Nanobody variants against a Verrucomicrobiota short-chain dehydrogenase

Target, a short-chain dehydrogenase from a Verrucomicrobiota bacterium (possibly one domain of it): MKIEGCSALITGASAGIGREFARQLATRARTLVLVARREQRLNELRDELRNRNAHLSVHARVVDLCDKSQIDELVRWLEENKINIDFLINNAGPHC

Starting nanobody, numbered sequentially along the chain: QVQLQESGGGLVQAGGSLRLSCVASGRTFSDHMIVWFRQAPGKERKFVAAILGDITIYAESVKGRFTISRDNAKNTVHLQMNSLKPEDTAVYYCHSNNTRSWAGYWGKGTQVTVSS

A model of the two together, with the target as the first chain:
Amino acid sequence: MKIEGCSALITGASAGIGREFARQLATRARTLVLVARREQRLNELRDELRNRNAHLSVHARVVDLCDKSQIDELVRWLEENKINIDFLINNAGPHC
Amino acid sequence: QVQLQESGGGLVQAGGSLRLSCVASGRTFSDHMIVWFRQAPGKERKFVAAILGDITIYAESVKGRFTISRDNAKNTVHLQMNSLKPEDTAVYYCHSNNTRSWAGYWGKGTQVTVSS
Repeated sequence: MKIEGCSALITGASAGIGREFARQLATRARTLVLVARREQRLNELRDELRNRNAHLSVHARVVDLCDKSQIDELVRWLEENKINIDFLINNAGPHC
Repeated sequence: QVQLQESGGGLVQAGGSLRLSCVASGRTFSDHMIVWFRQAPGKERKFVAAILGDITIYAESVKGRFTISRDNAKNTVHLQMNSLKPEDTAVYYCHSNNTRSWAGYWGKGTQVTVSS
């Protein structure tokens, strides 16, 4: 497993352990895709991480992971943007 | 797939220590995220500690008392629990998340009881 220069997708990223993973990966990853339901908190985290590392490609995606069509849209967005995820850090759990 | 088994729980006096282990069988889990959760009677399952690669994260209530570590050669993750309090009494579960899929795996849990 190689964390340096990785592309990671983090669910539950706006709070809790997802947010802490995002903060710890921000200076080591090349790309972070932050996924959560709460837009304002997610955008605040994205901006924080951009300020910490100007070379980080960080994306905020507001997704309800209990909604399959929104998951499908997220997958399509990743494909359209040619983002190949090395690590899926799934912290949202089964809370629907 | 991955099967997880927790061990090392038991009864201990307040101030004491326990070392929990989570052992994976089947595939190696060196690239998995391993998370310890705990669930006290009548309460929701709560996050305790997580490890992915060299990244460790702790719940505030256990910082400085608990240490998570990984032995990839034995497919084992440990939770060293020091300075135990009655509030730490719970069933402790390990959870493995394959970072290449959405799939997650749970252990059956191990009981930790801290007497005052």

All structures and effects here were computed rather than measured, with each effect obtained by comparing predicted interfaces.

1. D31A/L52N/D54L had a strongly negative predicted effect relative to the starting design, which remained the incumbent. In the binder's CDR2, L52 had packed against target M1, F21 and I89, and D54 had formed a salt bridge with target R28. The variant could not be placed confidently, perhaps because it lost both a hydrophobic side chain and a charge pair.

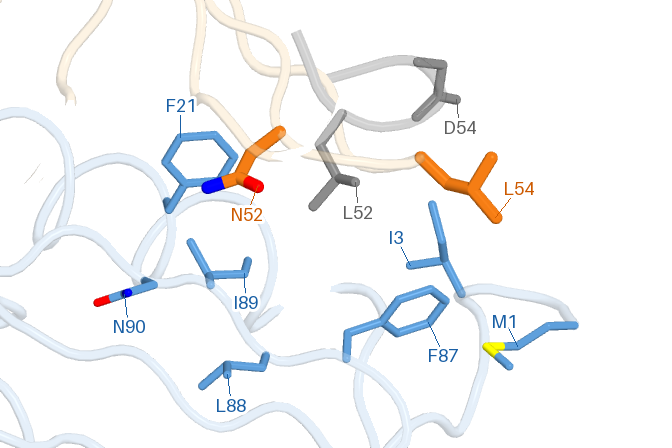
L52N and D54L near target M1, F21 and I89, with old side chains in gray, new ones in orange and target residues in blue. Here and below, any dashes link polar atoms that lie close in one sampled model; some don't hold up in repeat predictions, and the text doesn't count them.

2. S30G/L52G/I57A ranked far lower and was dropped. Binder S30 had only grazed the target, but L52 and I57 both lay against target F21, with I57 also reaching E20. No reliable complex emerged. Trimming both side chains probably left too little nonpolar surface to cover that aromatic ring.

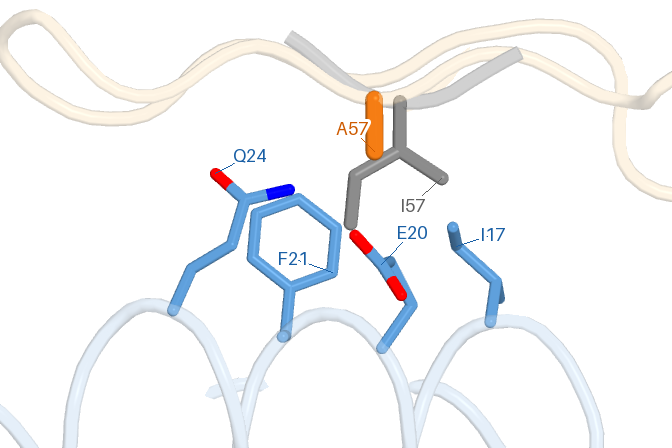
I57A beside target I17, E20, F21 and Q24.

3. L52I/D54P/S101T also ranked far below the incumbent. Again the binding mode was unresolved. Isoleucine kept binder position 52 hydrophobic but branches closer to the backbone, while proline removed the charge facing target R28 and may have strained CDR2. Binder S101 had made little contact.

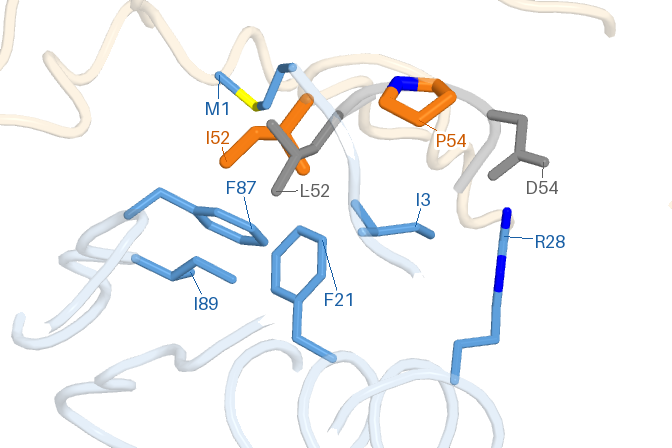
L52I and D54P with target F21, R28 and I89.

4. For M33R/G53L the predicted effect was positive, and this variant became the incumbent. In CDR1, M33 had packed on target F21 and I89. R33 kept the F21 contact and added hydrogen bonds to target N91 and the N90 backbone. In CDR2, L53 reached target I3 and F87 where glycine had offered almost nothing, although binder L52 lost target M1. Either mutation could explain the gain.

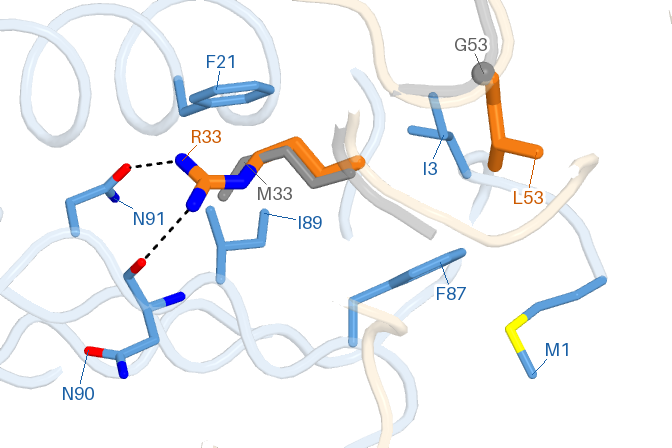
M33R and G53L among target I3, F21, F87, N90 and N91.

5. F29I/I57L/A103S ranked level with the incumbent and was not kept. Binder positions 29 and 103 had no consistent target contact before or after. L57 retained the packing on target E20 and F21 and added Q24, while binder T56 lost its backbone hydrogen bond to Q24. The two changes may have offset each other.

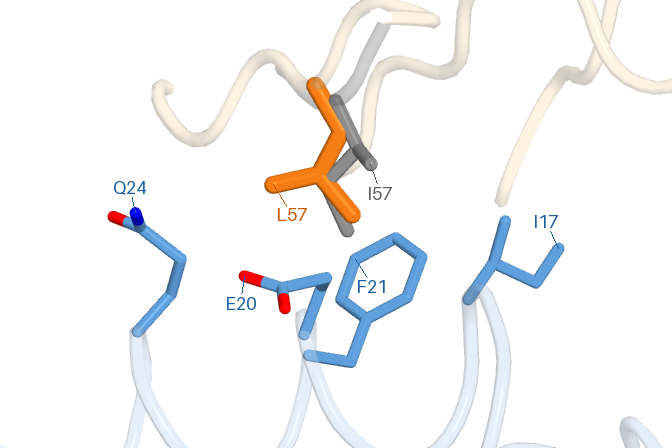
I57L against target E20, F21 and Q24.

6. R100M/S101G ranked lower, leaving the incumbent in place. These CDR3 positions touched the target only lightly in either form, but neighboring binder W102 lost its packing on target N90. The effect may have been indirect, with a more flexible glycine loosening the loop that held the tryptophan.

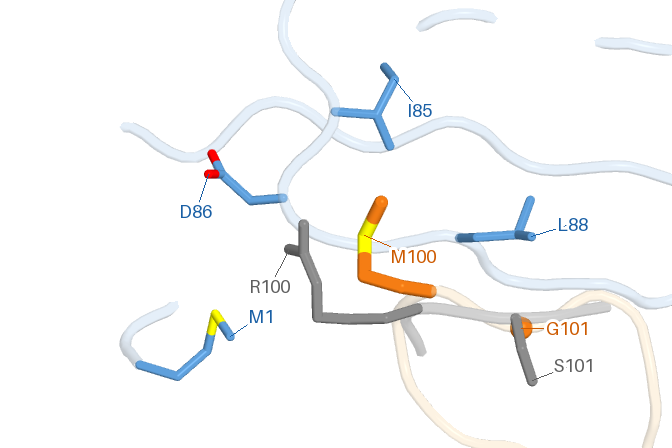
R100M and S101G near target I85, D86 and L88.

7. The predicted effect of L52M/L53V/D54Y was large and negative, so the variant was discarded. It altered three consecutive CDR2 residues: L52 on target F21 and I89, L53 on I3 and F87, and D54 opposite R28. With no trustworthy model of the complex, reshaped packing could not be separated from the missing charge.

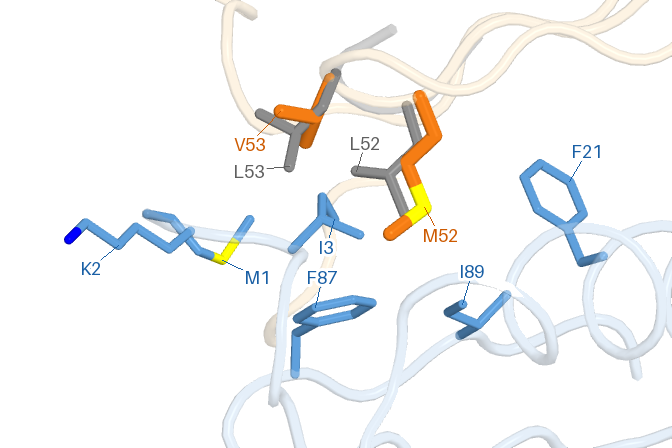
L52M and L53V with target I3, F21, F87 and I89.

8. I57L/N97Q/N98D ranked higher and took over as incumbent. In CDR3, N97 had by now only brushed target N90, whereas the longer Q97 packed on it and hydrogen-bonded to the backbone of target L88 and N90. D98 stayed peripheral, L57 kept target E20 and F21, and binder T56 lost its bond to target Q24. Since I57L had been part of an unchanged result in variant 5, the extra reach of glutamine was the likeliest explanation.

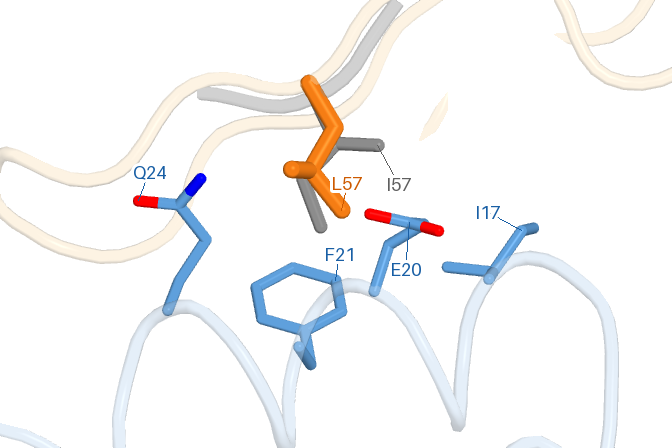
I57L alongside target I17, E20 and F21.

9. F29I/R33K had a positive predicted effect and was carried forward as the incumbent. Like arginine, binder K33 packed on target F21 and hydrogen-bonded to N91 and the N90 backbone, though it no longer packed on I89. Binder L57 gained target I17, Q97 lost both its hydrogen bonds, and position 29 stayed off the interface. Lysine may have fitted the site more easily, but the contacts did not clearly account for the improvement.

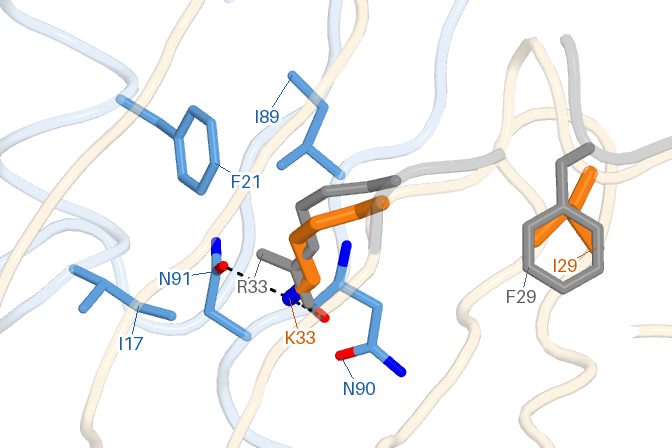
R33K and F29I, with target F21, I89, N90 and N91.

10. With L53D/L57T the predicted effect was neutral, and the incumbent stayed. Binder D53 exchanged target F87 for M1 while keeping I3, and T57 gave up I17. Binder I55 lost target I3, but L52 and T99 picked up M1, and T56 regained its bond to Q24. These gains may have compensated, suggesting that neither position strictly required leucine.

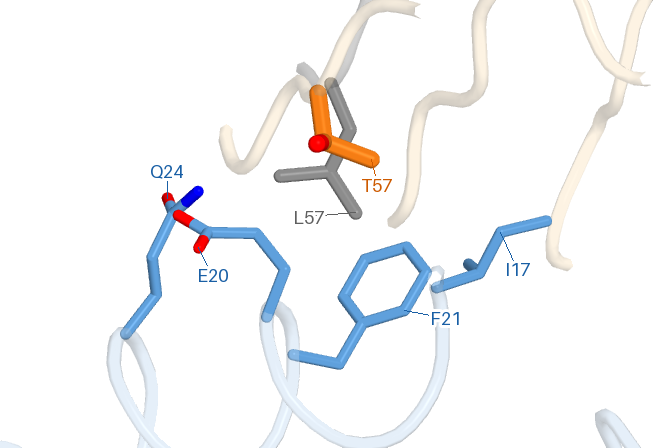
L57T next to target I17, E20, F21 and Q24.

11. L52A/I55T/D98E ranked much lower and was set aside. Binder A52 still touched target F21 but fell short of I89. T55 kept target F21 and Q24 while losing I3 and L25, and binder L57 lost target I17. Position 98 remained marginal, so thinner hydrophobic packing by CDR2 was the probable cause.

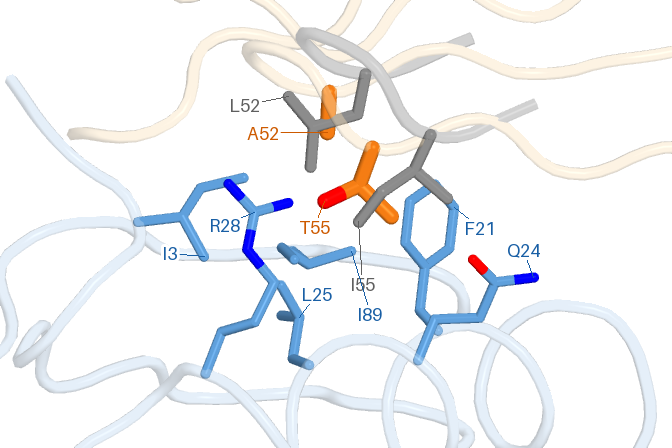
I55T and L52A with target I3, F21, L25 and I89.

12. L57F/T99I had a sharply negative predicted effect and was not adopted. Binder F57 met the same target residues as leucine, and I99 kept both the packing on target F87 and the main-chain hydrogen bond with L88, adding M1. Binder F37 also reached target I17, and Q97 recovered its hydrogen bonds. The contacts did not explain the drop, as the variant had more of them.

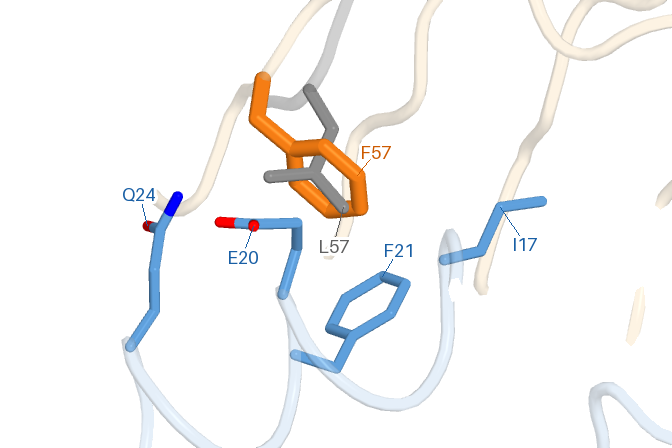
L57F facing target I17, E20 and F21.

13. A50V/T99E fell far below the incumbent, which was retained. Binder V50 packed on target F21 as alanine had, but its extra bulk may have displaced nearby L57, which lost target I17. E99 kept the backbone bond with target L88 yet traded F87 for M1. A carboxylate was plausibly a poor partner for that aromatic surface.

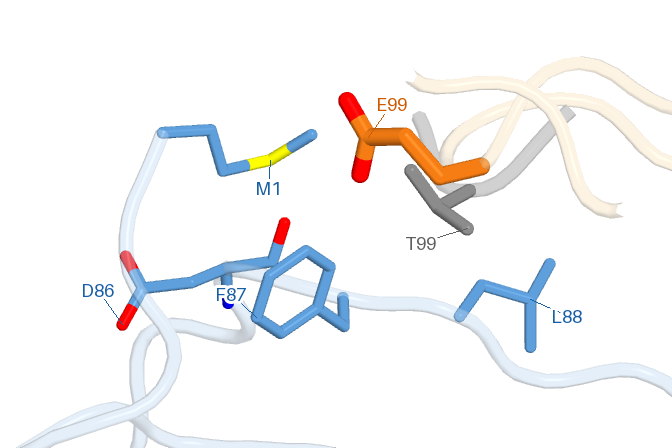
T99E near target M1, D86, F87 and L88.

14. For K33Y/W102L the predicted effect was negative, and neither mutation was kept. Binder Y33 packed on target F21, I89 and N91 and still hydrogen-bonded to N91, but lost the bond to the N90 backbone, which binder Q97 now made. L102 covered target L88 and N90 without reaching T11 or L65 as tryptophan had. Either the lost lysine or the smaller CDR3 side chain could have been responsible.

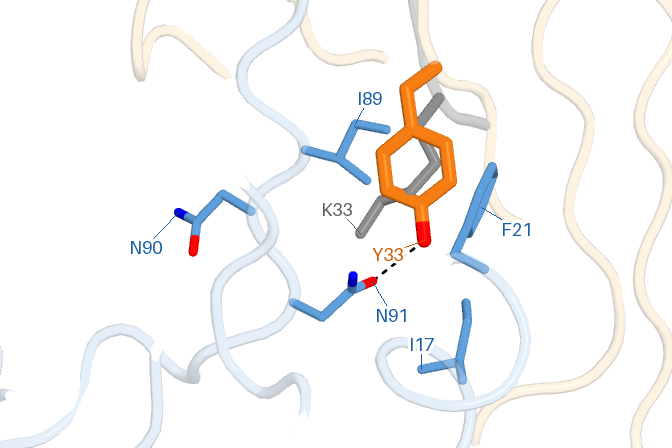
K33Y with target F21, I89, N90 and N91.

15. Q97R/R100Y ranked far lower and was rejected. Binder R97 packed on target N90 just as glutamine had, and position 100 merely moved its faint contact from target D86 to L88. The contacts offered no clear reason, though a second positive charge near binder K33 may have been unfavorable.

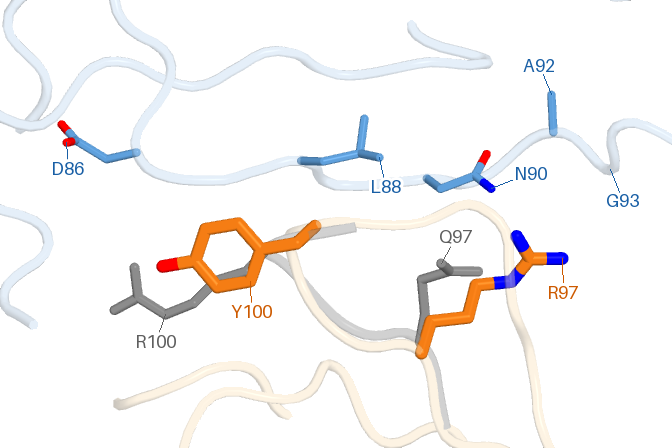
Q97R and R100Y near target D86, L88 and N90.

16. A50Q/L57R gave a large negative predicted effect, so the incumbent stood. Binder R57 touched only target E20, forming no salt bridge and losing I17 and F21. Q50 remained on target F21, but binder K33 lost its contact with that ring. Two long polar side chains apparently disturbed the hydrophobic cluster around it.

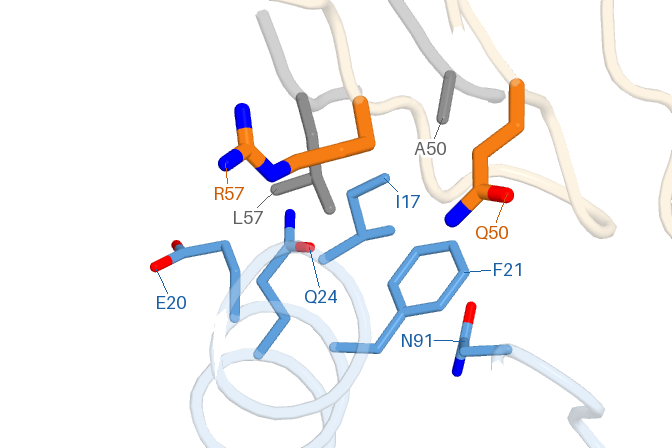
L57R and A50Q around target I17, E20 and F21.

17. T99S/R100S/S101V ranked much lower and went no further. Binder S99 preserved the contacts with target F87 and L88, S100 had no lasting contact, and V101 only skimmed L88. Binder W102 even gained a backbone hydrogen bond to target N90. The loss was not evident from the contacts and may have reflected altered conformational preferences in CDR3.

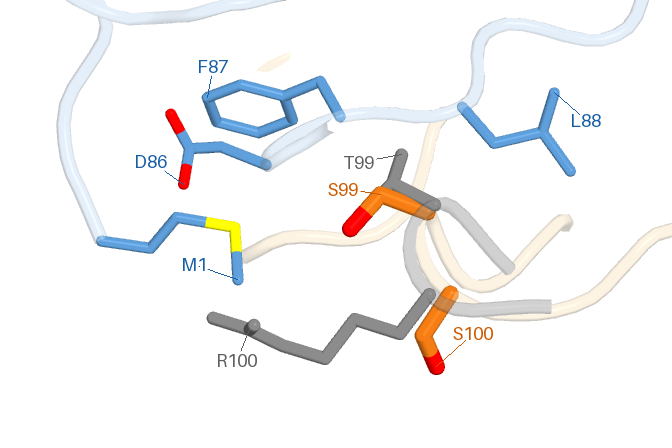
T99S and R100S beside target D86, F87 and L88.

18. The predicted effect of D54Y/T99N was strongly negative, and the incumbent was unchanged. Binder Y54 packed on target I3 and R28 but could not form the salt bridge of aspartate. N99 kept threonine's contacts with target F87 and L88. The lost charge pair was the visible difference, although every other variant replacing T99 had also fallen steeply.

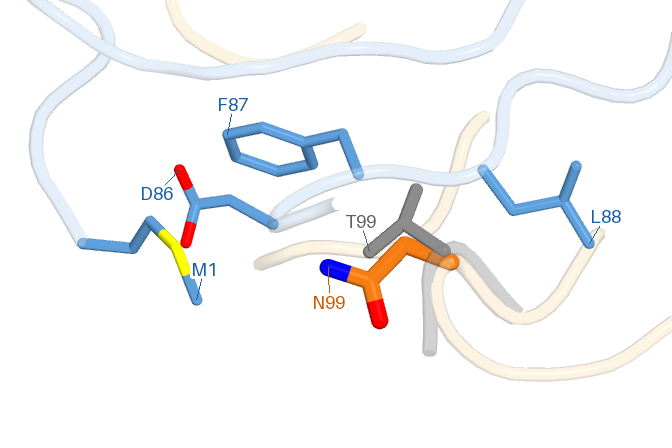
T99N with target M1, F87 and L88.

19. K33W/L57F ranked far lower and was not kept. Binder W33 packed on target I17, F21 and I89 but made neither of lysine's hydrogen bonds to N90 and N91. F57 added target Q24, while binder I55 lost target L25. Two large rings may have crowded this helix face while giving up polar contacts.

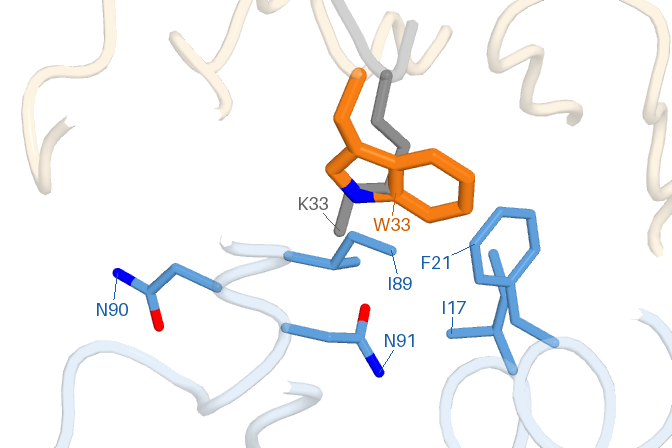
K33W among target I17, F21, I89, N90 and N91.

The best design overall was variant 9, which carried F29I/M33K/G53L/I57L/N97Q/N98D, ranked far higher than the start and had a confidently predicted interface: QVQLQESGGGLVQAGGSLRLSCVASGRTISDHKIVWFRQAPGKERKFVAAILLDITLYAESVKGRFTISRDNAKNTVHLQMNSLKPEDTAVYYCHSQDTRSWAGYWGKGTQVTVSS

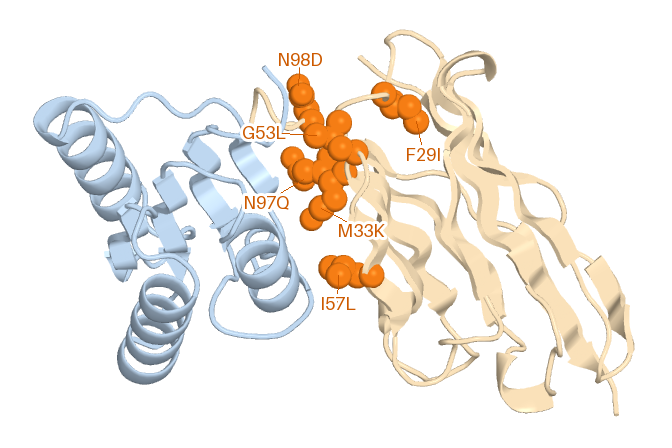
The whole final complex, with the target in pale blue, the binder in pale orange and side chains that differ from the start as orange spheres.

Against this target, the predictions favored a fitted hydrophobic cover over the helix bearing F21 and the adjacent strand. Binder A50, L52, I55 and L57 surrounded target F21, with framework F47 on I17 and L53 on I3 and F87. The preferred pattern was a small residue at 50, leucine at 52, a full-sized aliphatic side chain at 55 and a medium-sized one at 57. Positions 53 and 57 tolerated some polarity when changed together.

Around that core, the models favored lysine at binder position 33, or arginine in an earlier design, to lie along target F21 and donate hydrogen bonds to N90 and N91. They also favored aspartate at 54 opposite target R28. In CDR3 the preferred residues were glutamine at 97 against target N90, threonine at 99 on F87 with its backbone paired to L88, and tryptophan at 102 spanning T11, L65, L88 and N90.

The predictions argued against replacing binder L52, D54 or T99, shrinking I55 or W102, enlarging A50, putting aromatics at 33 or 57, and introducing arginine at 57 or 97. Variants altering R100 also ranked lower despite its slight contact. Because every variant combined mutations, these preferences were inferred from patterns, and added contacts alone did not ensure stronger predicted binding.